Designing a minibinder against a NIPSNAP domain-containing protein

The target, a NIPSNAP domain-containing protein: MRGEDNMLVEMRTYRITAGKVPEFLKIYQDEGLGIITQYARLRGCWTQDSGTLNSVVFWWAYDDYSHRAAQRERLAADPQWQAFTPRIVPYLEHQESVFLVPAAFCPDV

The starting 77-residue minibinder: SDKEEYKALIKELNELMVEIDKTEDPEEKDRLLRKLHVYQPLDVYPDLGVEQMSEEQIQKALKAYRKKLKAFEKAEN

In silico complex, binder last:
């Protein structure tokens, strides 16, 4: 399964209201990022330049599925996070979540 | 209610994640990962928490879950 201990990546893809990606990213950076990074390790964040446009992709690392389950419960219960999420809801047209496990040759994530 | 059903399914999802980590048999782990996929429509909104979801969002997620569940059950049988 995994040759490397302690790595599960959740790739979350958000499709954002057309023309609003910079605004979404600024709100996230200013108001949300400091909260969620207490619970998950950010390994990357990109905007898509092809495929489904107006999309933002996050890579969130956890030790394993148990860790992800525990940390997401704690995040969901965090009052600061609860206060933040309404700020980004109006931008979200669609969300996806995919779990990724590094191949043996994967660079450090 | 739909909200209560959603919360119960999220609890099942979290329990399944723990079970996947404890499972060493590759064939059984693969089955559990295929089952995990059934919950994907519900796991999209954990960022928001169920209390931040509209009834329409909850209903859409549950509908998508039920469709995936039916497909999973057919494949298992």
């Amino acid at each position: 399964m995994r040759g490397e201990d302690n790595m599960l990546v959740e790739m979350r893809t958000y499709r954002i209201t057309a023309g609003k990606v910079p605004e979404f990213l600024k709100i996230y950076q200013d108001e949300g990022l400091g909260i969620i990074t207490q619970y998950a390790r950010l390994r990357g964040c990109w905007t898509q330049d092809s495929g489904t446009l107006n999309s933002v992709v996050f890579w969130w690392a956890y030790d394993d599925y148990s860790h992800r389950a525990a940390q997401r419960e704690r995040l969901a219960a965090d009052p600061q996070w609860q206060a933040f999420t309404p700020r980004i809801v109006p931008y979200l047209e669609h969300q996806e979540s995919v779990f990724l496990v590094p191949a043996a040759f994967c660079p450090d994530v | 209610s739909d909200k209560e059903e959603y919360k119960a399914l999220i609890k099942e999802l979290n329990e399944l994640m723990v079970e996947i980590d404890k499972t060493e048999d590759p064939e059984e782990k693969d089955r559990l990962l295929r089952k995990l996929h059934v919950y994907q429509p519900l796991d999209v909104y954990p960022d928001l928490g169920v209390e931040q979801m509209s009834e329409e969002q909850i209903q859409k997620a549950l509908k998508a879950y039920r469709k995936k569940l039916k497909a999973f059950e057919k494949a298992e049988n």

The site comprised a helical stretch of the target from Tyr65 to Glu73, preceded by Asp64, another from Trp81 to Val89, and strands carrying Glu10, Arg12, Gln95 to Ser97, and Phe99. The binder met it with its first two helices and the following loop. All structures and binding outcomes here were predicted by a model, not measured. Each mutant was made from, and compared with, the best design up to that point, called the parent sequence.

The first mutant was Ile20→Leu/Asp21→Leu. In the binder's first helix, Ile20 rested on target Tyr65, while Asp21 hydrogen-bonded to the backbone of Tyr65 and Ser66 and to the Ser66 side chain. The mutant ranked far lower and could not be placed reliably. Asp21 probably capped the start of the target helix, which leucine cannot do.

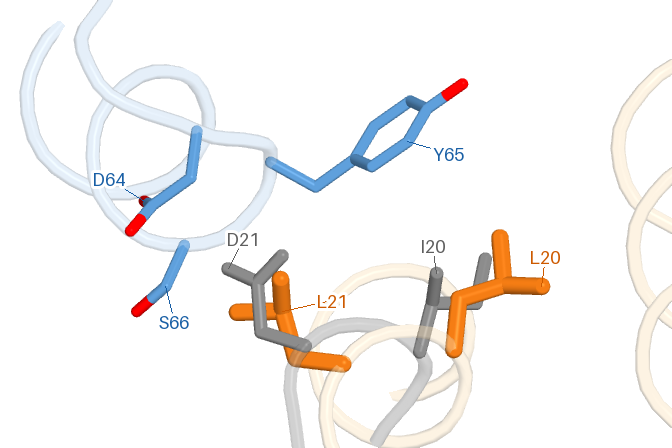
Ile20→Leu/Asp21→Leu beside target Asp64, Tyr65 and Ser66, with old side chains gray, new ones orange and target residues blue. Dashes in these pictures mark polar contacts in a single prediction; the text follows the consensus of the predictions, so the two can differ.

Asn14→Ile/Asp21→Tyr replaced the same aspartate and an asparagine that touched target Ala69. The calculation strongly disfavored it, again finding no dependable pose. Tyrosine, despite its hydroxyl, presumably could not reproduce the compact carboxylate's hydrogen bonds.

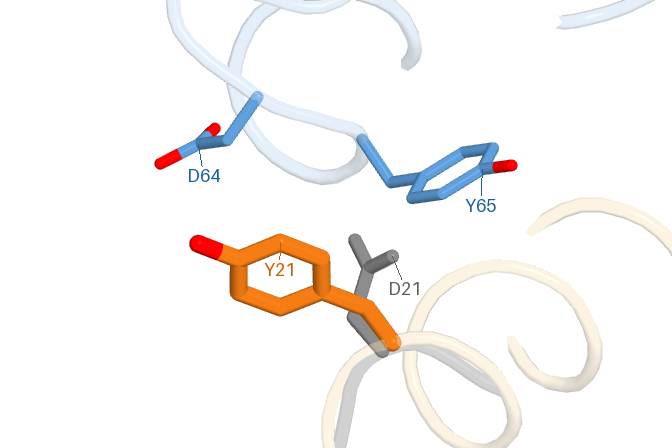
Asp21→Tyr near target Asp64 and Tyr65, with the parent overlaid on the new pose.

Asp2→Ser/Gln52→Asn changed a residue with no lasting target contact and a loop glutamine lying against target Pro86. This mutant ranked higher and became the parent sequence. Asn52 kept that contact and hydrogen-bonded to target Thr85. The shorter amide may have fitted better, although the two changes were not separated.

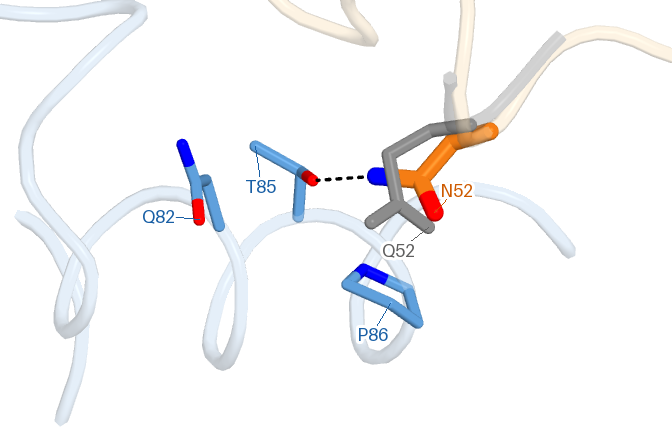
Gln52→Asn with target Gln82, Thr85 and Pro86.

Val44→Leu/Leu48→Ser altered the second helix. Val44 touched target Gln95 and Glu96 and bonded through its backbone to Arg12; Leu48 touched target Val89. The ranking was about the same, and the parent stayed. Leu44 reached target Ser97 and binder Pro46 met Leu92, but Ser48 made only glancing contacts, and binder Asp47 lost bonds to target Arg12, Tyr14 and Trp81. Gains and losses may have cancelled.

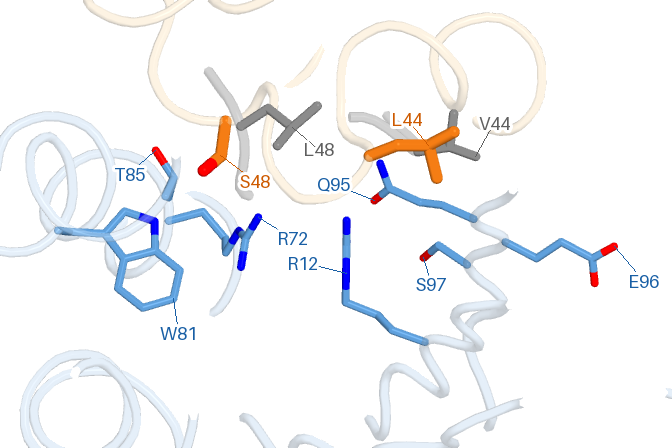
Val44→Leu/Leu48→Ser among target Arg12, Arg72, Trp81, Thr85 and Gln95 to Ser97.

Leu36→Val/Leu48→Thr shortened two second-helix leucines, one against target Tyr65 and Phe99, the other against Val89. It ranked lower. Thr48 still reached Val89, but Val36 only grazed Phe99, and binder Asp47 lost its backbone bond to Trp81. Poorer packing on the aromatic pair was the likelier cause.

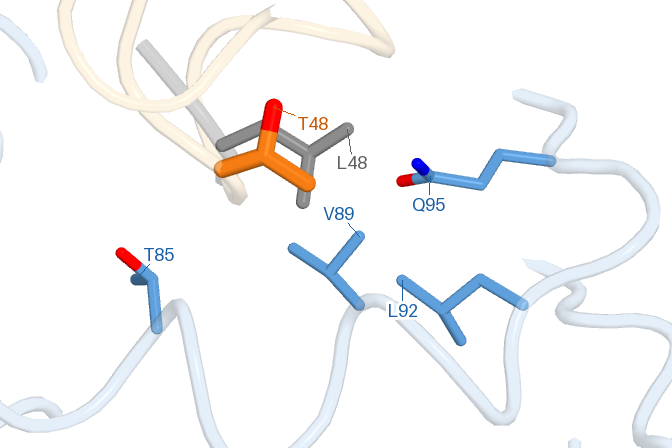
Leu48→Thr with target Thr85, Val89, Leu92 and Gln95.

Val44→Leu/Asp47→Gly revisited the valine on the target strand and removed an aspartate that formed salt bridges with target Arg12 and Arg72 and a hydrogen bond with Tyr14. The calculation favored it, and both changes were carried forward. Gly47 kept only the backbone bond to target Trp81, Leu44 lay on Glu96 and Ser97, and binder Gln40 regained a bond to the Ser97 backbone seen in the starting design. A better fit along the strand perhaps outweighed the lost salt bridges, though neither change was tested alone.

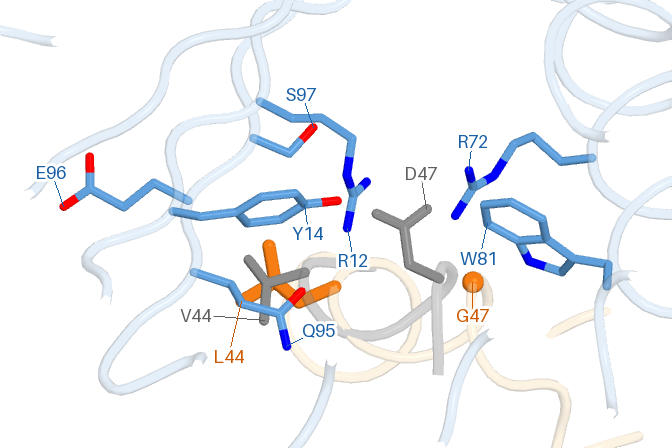
Val44→Leu/Asp47→Gly with target Arg12, Tyr14, Arg72, Trp81 and Gln95 to Ser97.

Asn14→Asp/Leu44→Lys put charges at the contacts with target Ala69 and with Glu96 and Ser97. It ranked far below the parent sequence. Asp14 sat near target Glu73, Lys44 shifted its packing to Gln95, and binder Gln40 and Asn52 lost bonds to the backbone of Ser97 and Gln82, respectively. Both charge repulsion and poorer strand contact could have contributed.

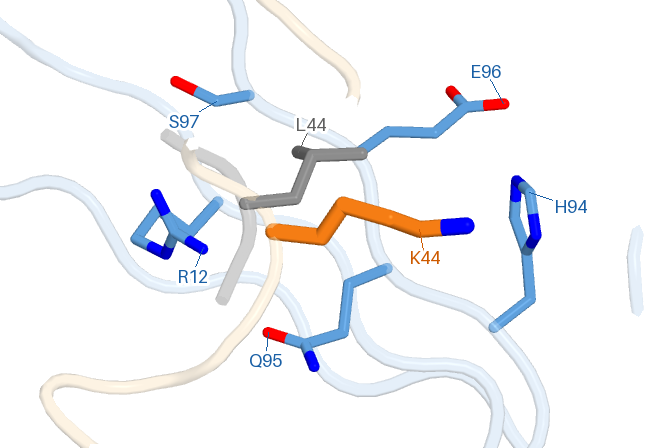
Leu44→Lys with target Arg12 and His94 to Ser97.

In Tyr6→Phe/Pro46→Ala, the tyrosine had no persistent target contact and the proline merely brushed target Arg72. The mutant ranked higher and became the parent sequence. Neither new residue held a target contact, but the binder's Leu48 backbone gained a bond to target Thr85. Removing proline may have relaxed the second helix, though a contribution from Phe6 could not be excluded.

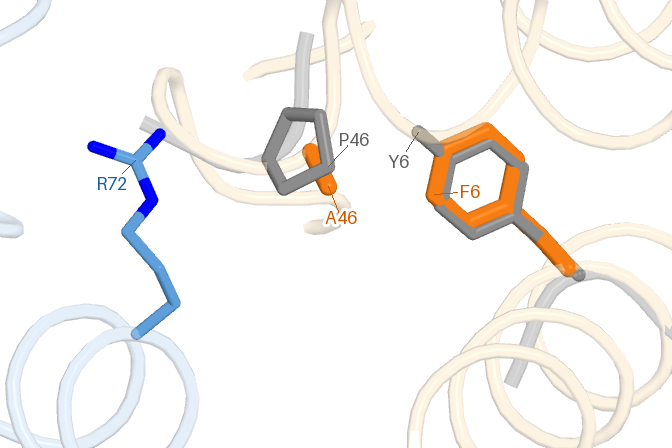
Tyr6→Phe/Pro46→Ala with target Arg72.

Met17→Asp/Ile20→Trp replaced a methionine nestled among target Tyr65, Arg68, Ala69 and Phe99, and the isoleucine on Tyr65. It was strongly disfavored, with no reliable placement. Burying a carboxylate, crowding Tyr65 with an indole, or both could explain that.

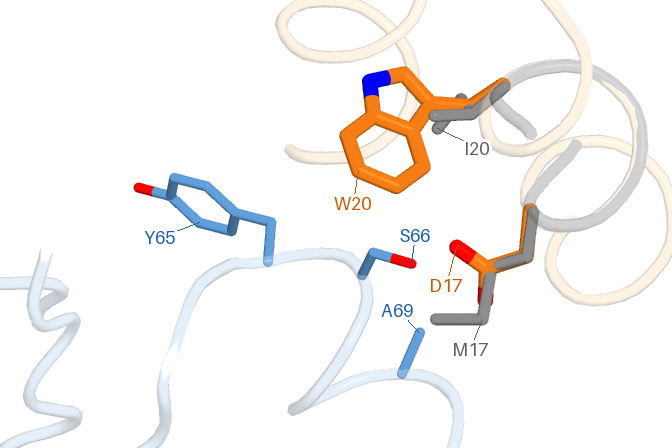
Met17→Asp/Ile20→Trp near target Tyr65, Ser66 and Ala69, with the parent overlaid on the new pose.

Met53→Leu/Ser54→Thr changed two loop residues without steady target contacts. The ranking was essentially unchanged, and neither was kept. The replacements also stayed clear of the target, which probably explained the indifference.

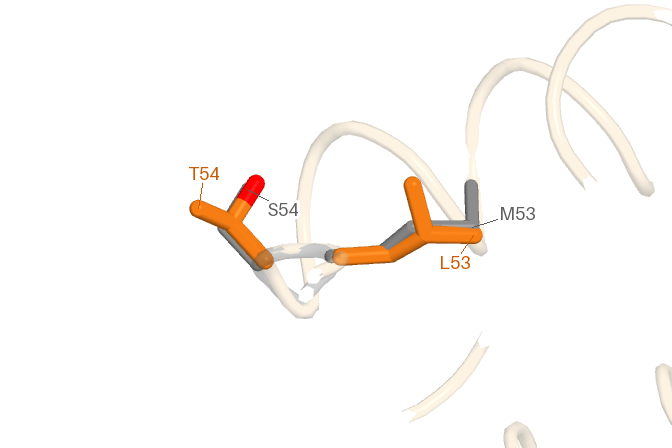
Met53→Leu/Ser54→Thr, with no target residue near enough to draw.

Asp21→Phe/Asp43→Ser removed the capping aspartate and another that formed a salt bridge with target Arg68; they also lay near target Asp64 and Glu10, respectively. The mutant ranked far lower, and its pose was uncertain. Any relief of like-charge repulsion apparently failed to repay the lost polar bonds.

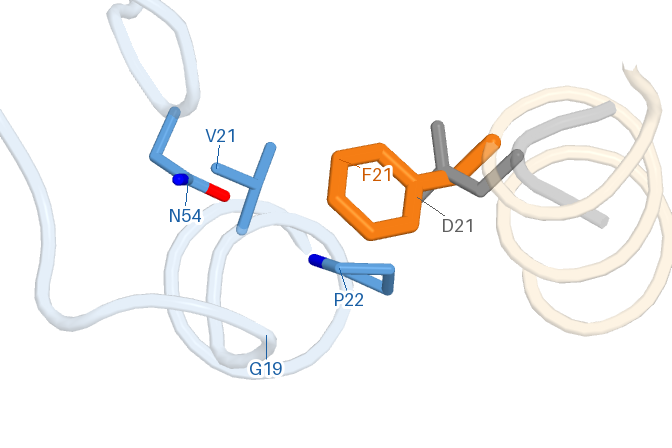
Asp21→Phe near target Gly19, Val21, Pro22 and Asn54, with the parent overlaid on the new pose.

Asp30→Glu/Gln40→Lys changed a residue outside the interface and the glutamine bonded to the target's Ser97 backbone. It ranked level with the parent, which was retained. Lys40 kept that bond and added side-chain contacts with Ser97, suggesting that either long hydrogen-bond donor could serve.

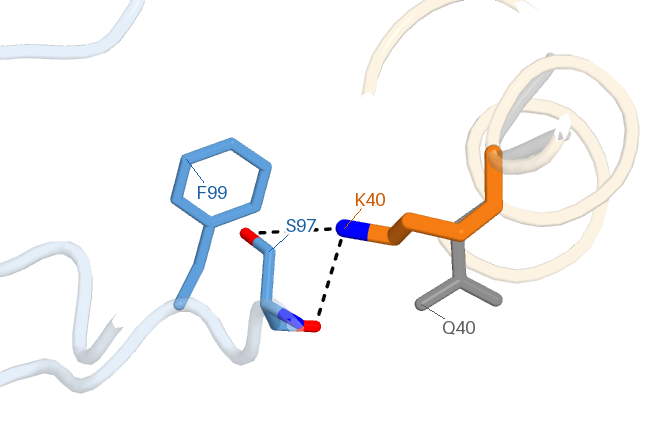
Gln40→Lys with target Ser97 and Phe99.

Leu13→Lys/His37→Asp altered two helical positions lacking regular target contacts. The calculation showed no real preference, so the parent stood. Lys13 approached target Arg68, but a flexible charge at the rim was presumably easy to accommodate.

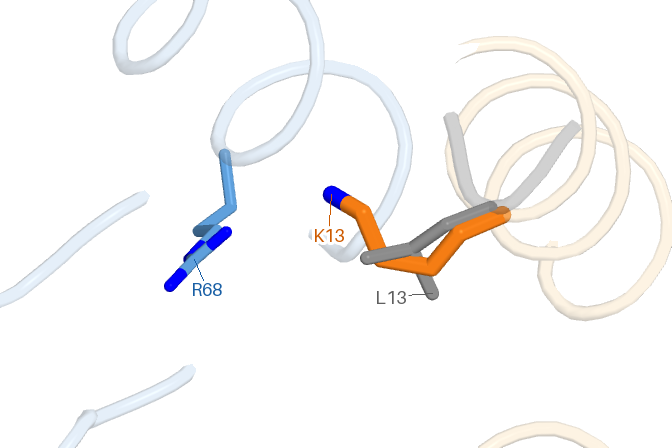
Leu13→Lys with target Arg68.

Asn14→Tyr/Leu48→Met changed the residues lying on target Ala69 and on Thr85 and Val89. It ranked about the same and was not adopted. The binder's new tyrosine also reached target Arg72 and Glu73, while Met48 reproduced the leucine's contacts. Why the extra packing brought no advantage was unclear.

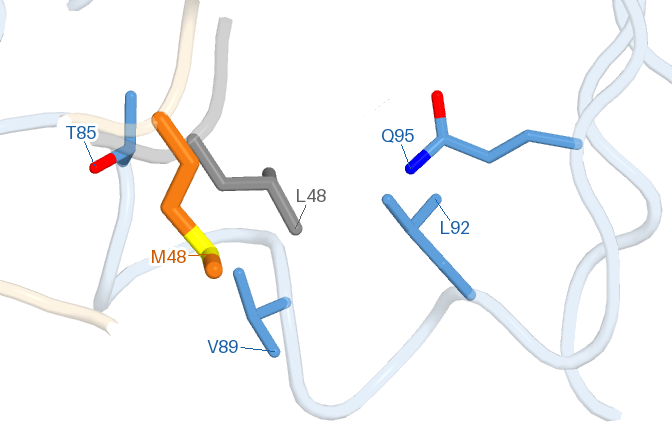
Leu48→Met with target Thr85, Val89, Leu92 and Gln95.

Leu44→Phe/Leu48→Ala enlarged the side chain spanning target Gln95 to Ser97 and trimmed the one on Thr85 and Val89. The calculation strongly disfavored the pair. Phe44 touched only Gln95 and lost the backbone bond to target Arg12; Ala48 kept its backbone bond but no packing. Since serine had been tolerated at 48 in an earlier background, the ring's bulk may have mattered, alone or with the lost packing.

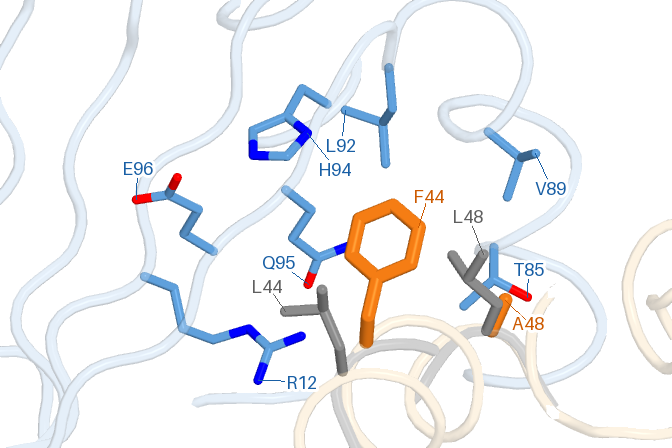
Leu44→Phe/Leu48→Ala with target Arg12, Thr85, Val89, Leu92 and His94 to Glu96.

Met17→Lys/Glu73→Leu replaced the methionine against target Tyr65, Arg68, Ala69 and Phe99, and a glutamate in the binder's third helix, outside the interface. It ranked far lower, without a trustworthy pose. As with Asp17, a charge in this largely nonpolar contact was the likely problem.

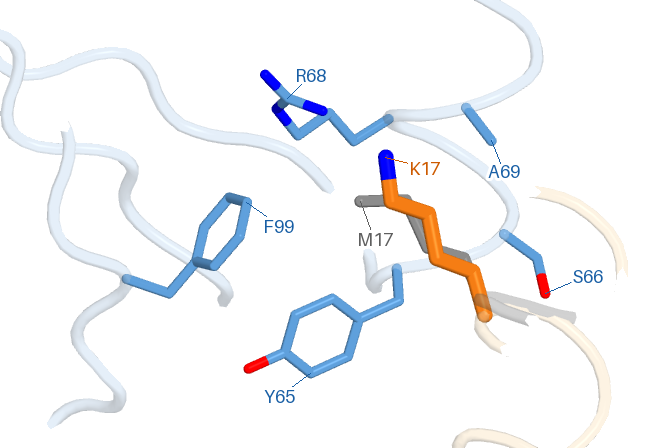
Met17→Lys with target Tyr65, Ser66, Arg68, Ala69 and Phe99.

Leu13→Met/Leu44→Ile changed one leucine without steady contacts and the one along target Gln95 to Ser97. The ranking hardly moved, and the parent remained. Met13 grazed target Arg68, and Ile44 lost the strand packing but kept the Arg12 bond. Binder Leu48 gained contact with Leu92, while Asn52 lost its Gln82 bond. Strand packing at 44 thus seemed dispensable here.

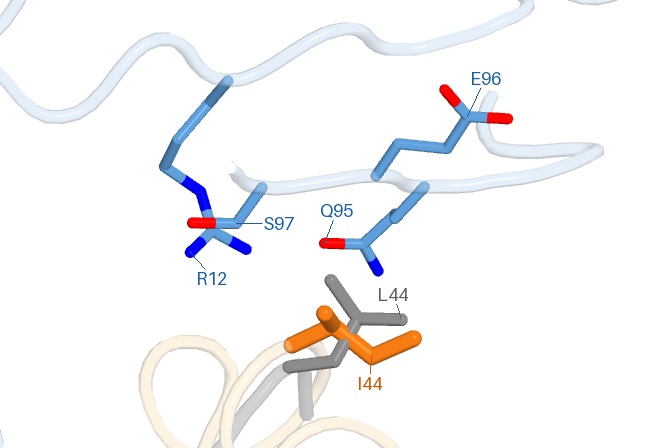
Leu44→Ile with target Arg12 and Gln95 to Ser97.

The best design carried Asp2→Ser/Tyr6→Phe/Val44→Leu/Pro46→Ala/Asp47→Gly/Gln52→Asn. It ranked far higher than the start and had a confidently predicted interface.

Its sequence: SSKEEFKALIKELNELMVEIDKTEDPEEKDRLLRKLHVYQPLDLYAGLGVENMSEEQIQKALKAYRKKLKAFEKAEN

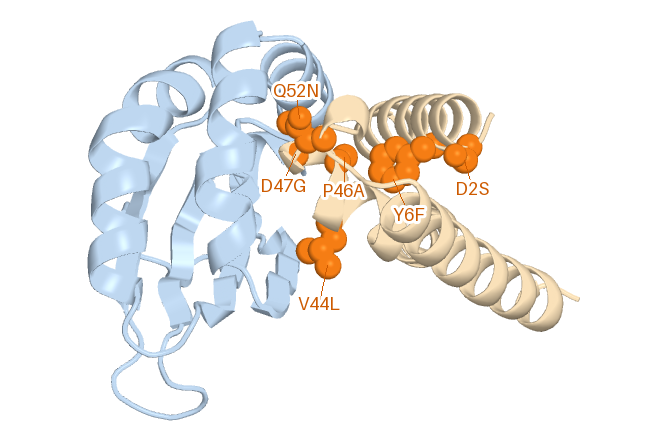
The final complex, with the target pale blue, the binder pale orange and side chains that differ from the start as orange spheres.

The predictions favored a binder that covered target Tyr65 and Phe99 with nonpolar side chains, here Met17, Ile20, Leu33 and Leu36, and capped the target helix with Asp21. Along the strands, they favored a long donor such as glutamine or lysine at binder position 40, and leucine or isoleucine at 44 with its backbone bonded to target Arg12. Binder Asp43 paired with Arg68, though its worth was never isolated. Toward target Trp81 to Val89, the preferred arrangement was Ala46, Gly47, leucine or methionine at 48, and Asn52, with several hydrogen bonds involving backbone atoms. The predictions argued against hydrophobic or aromatic replacements at 21, charges at 17, a shorter side chain at 36, and lysine or phenylalanine at 44, with the caution that each was tested alongside a second change.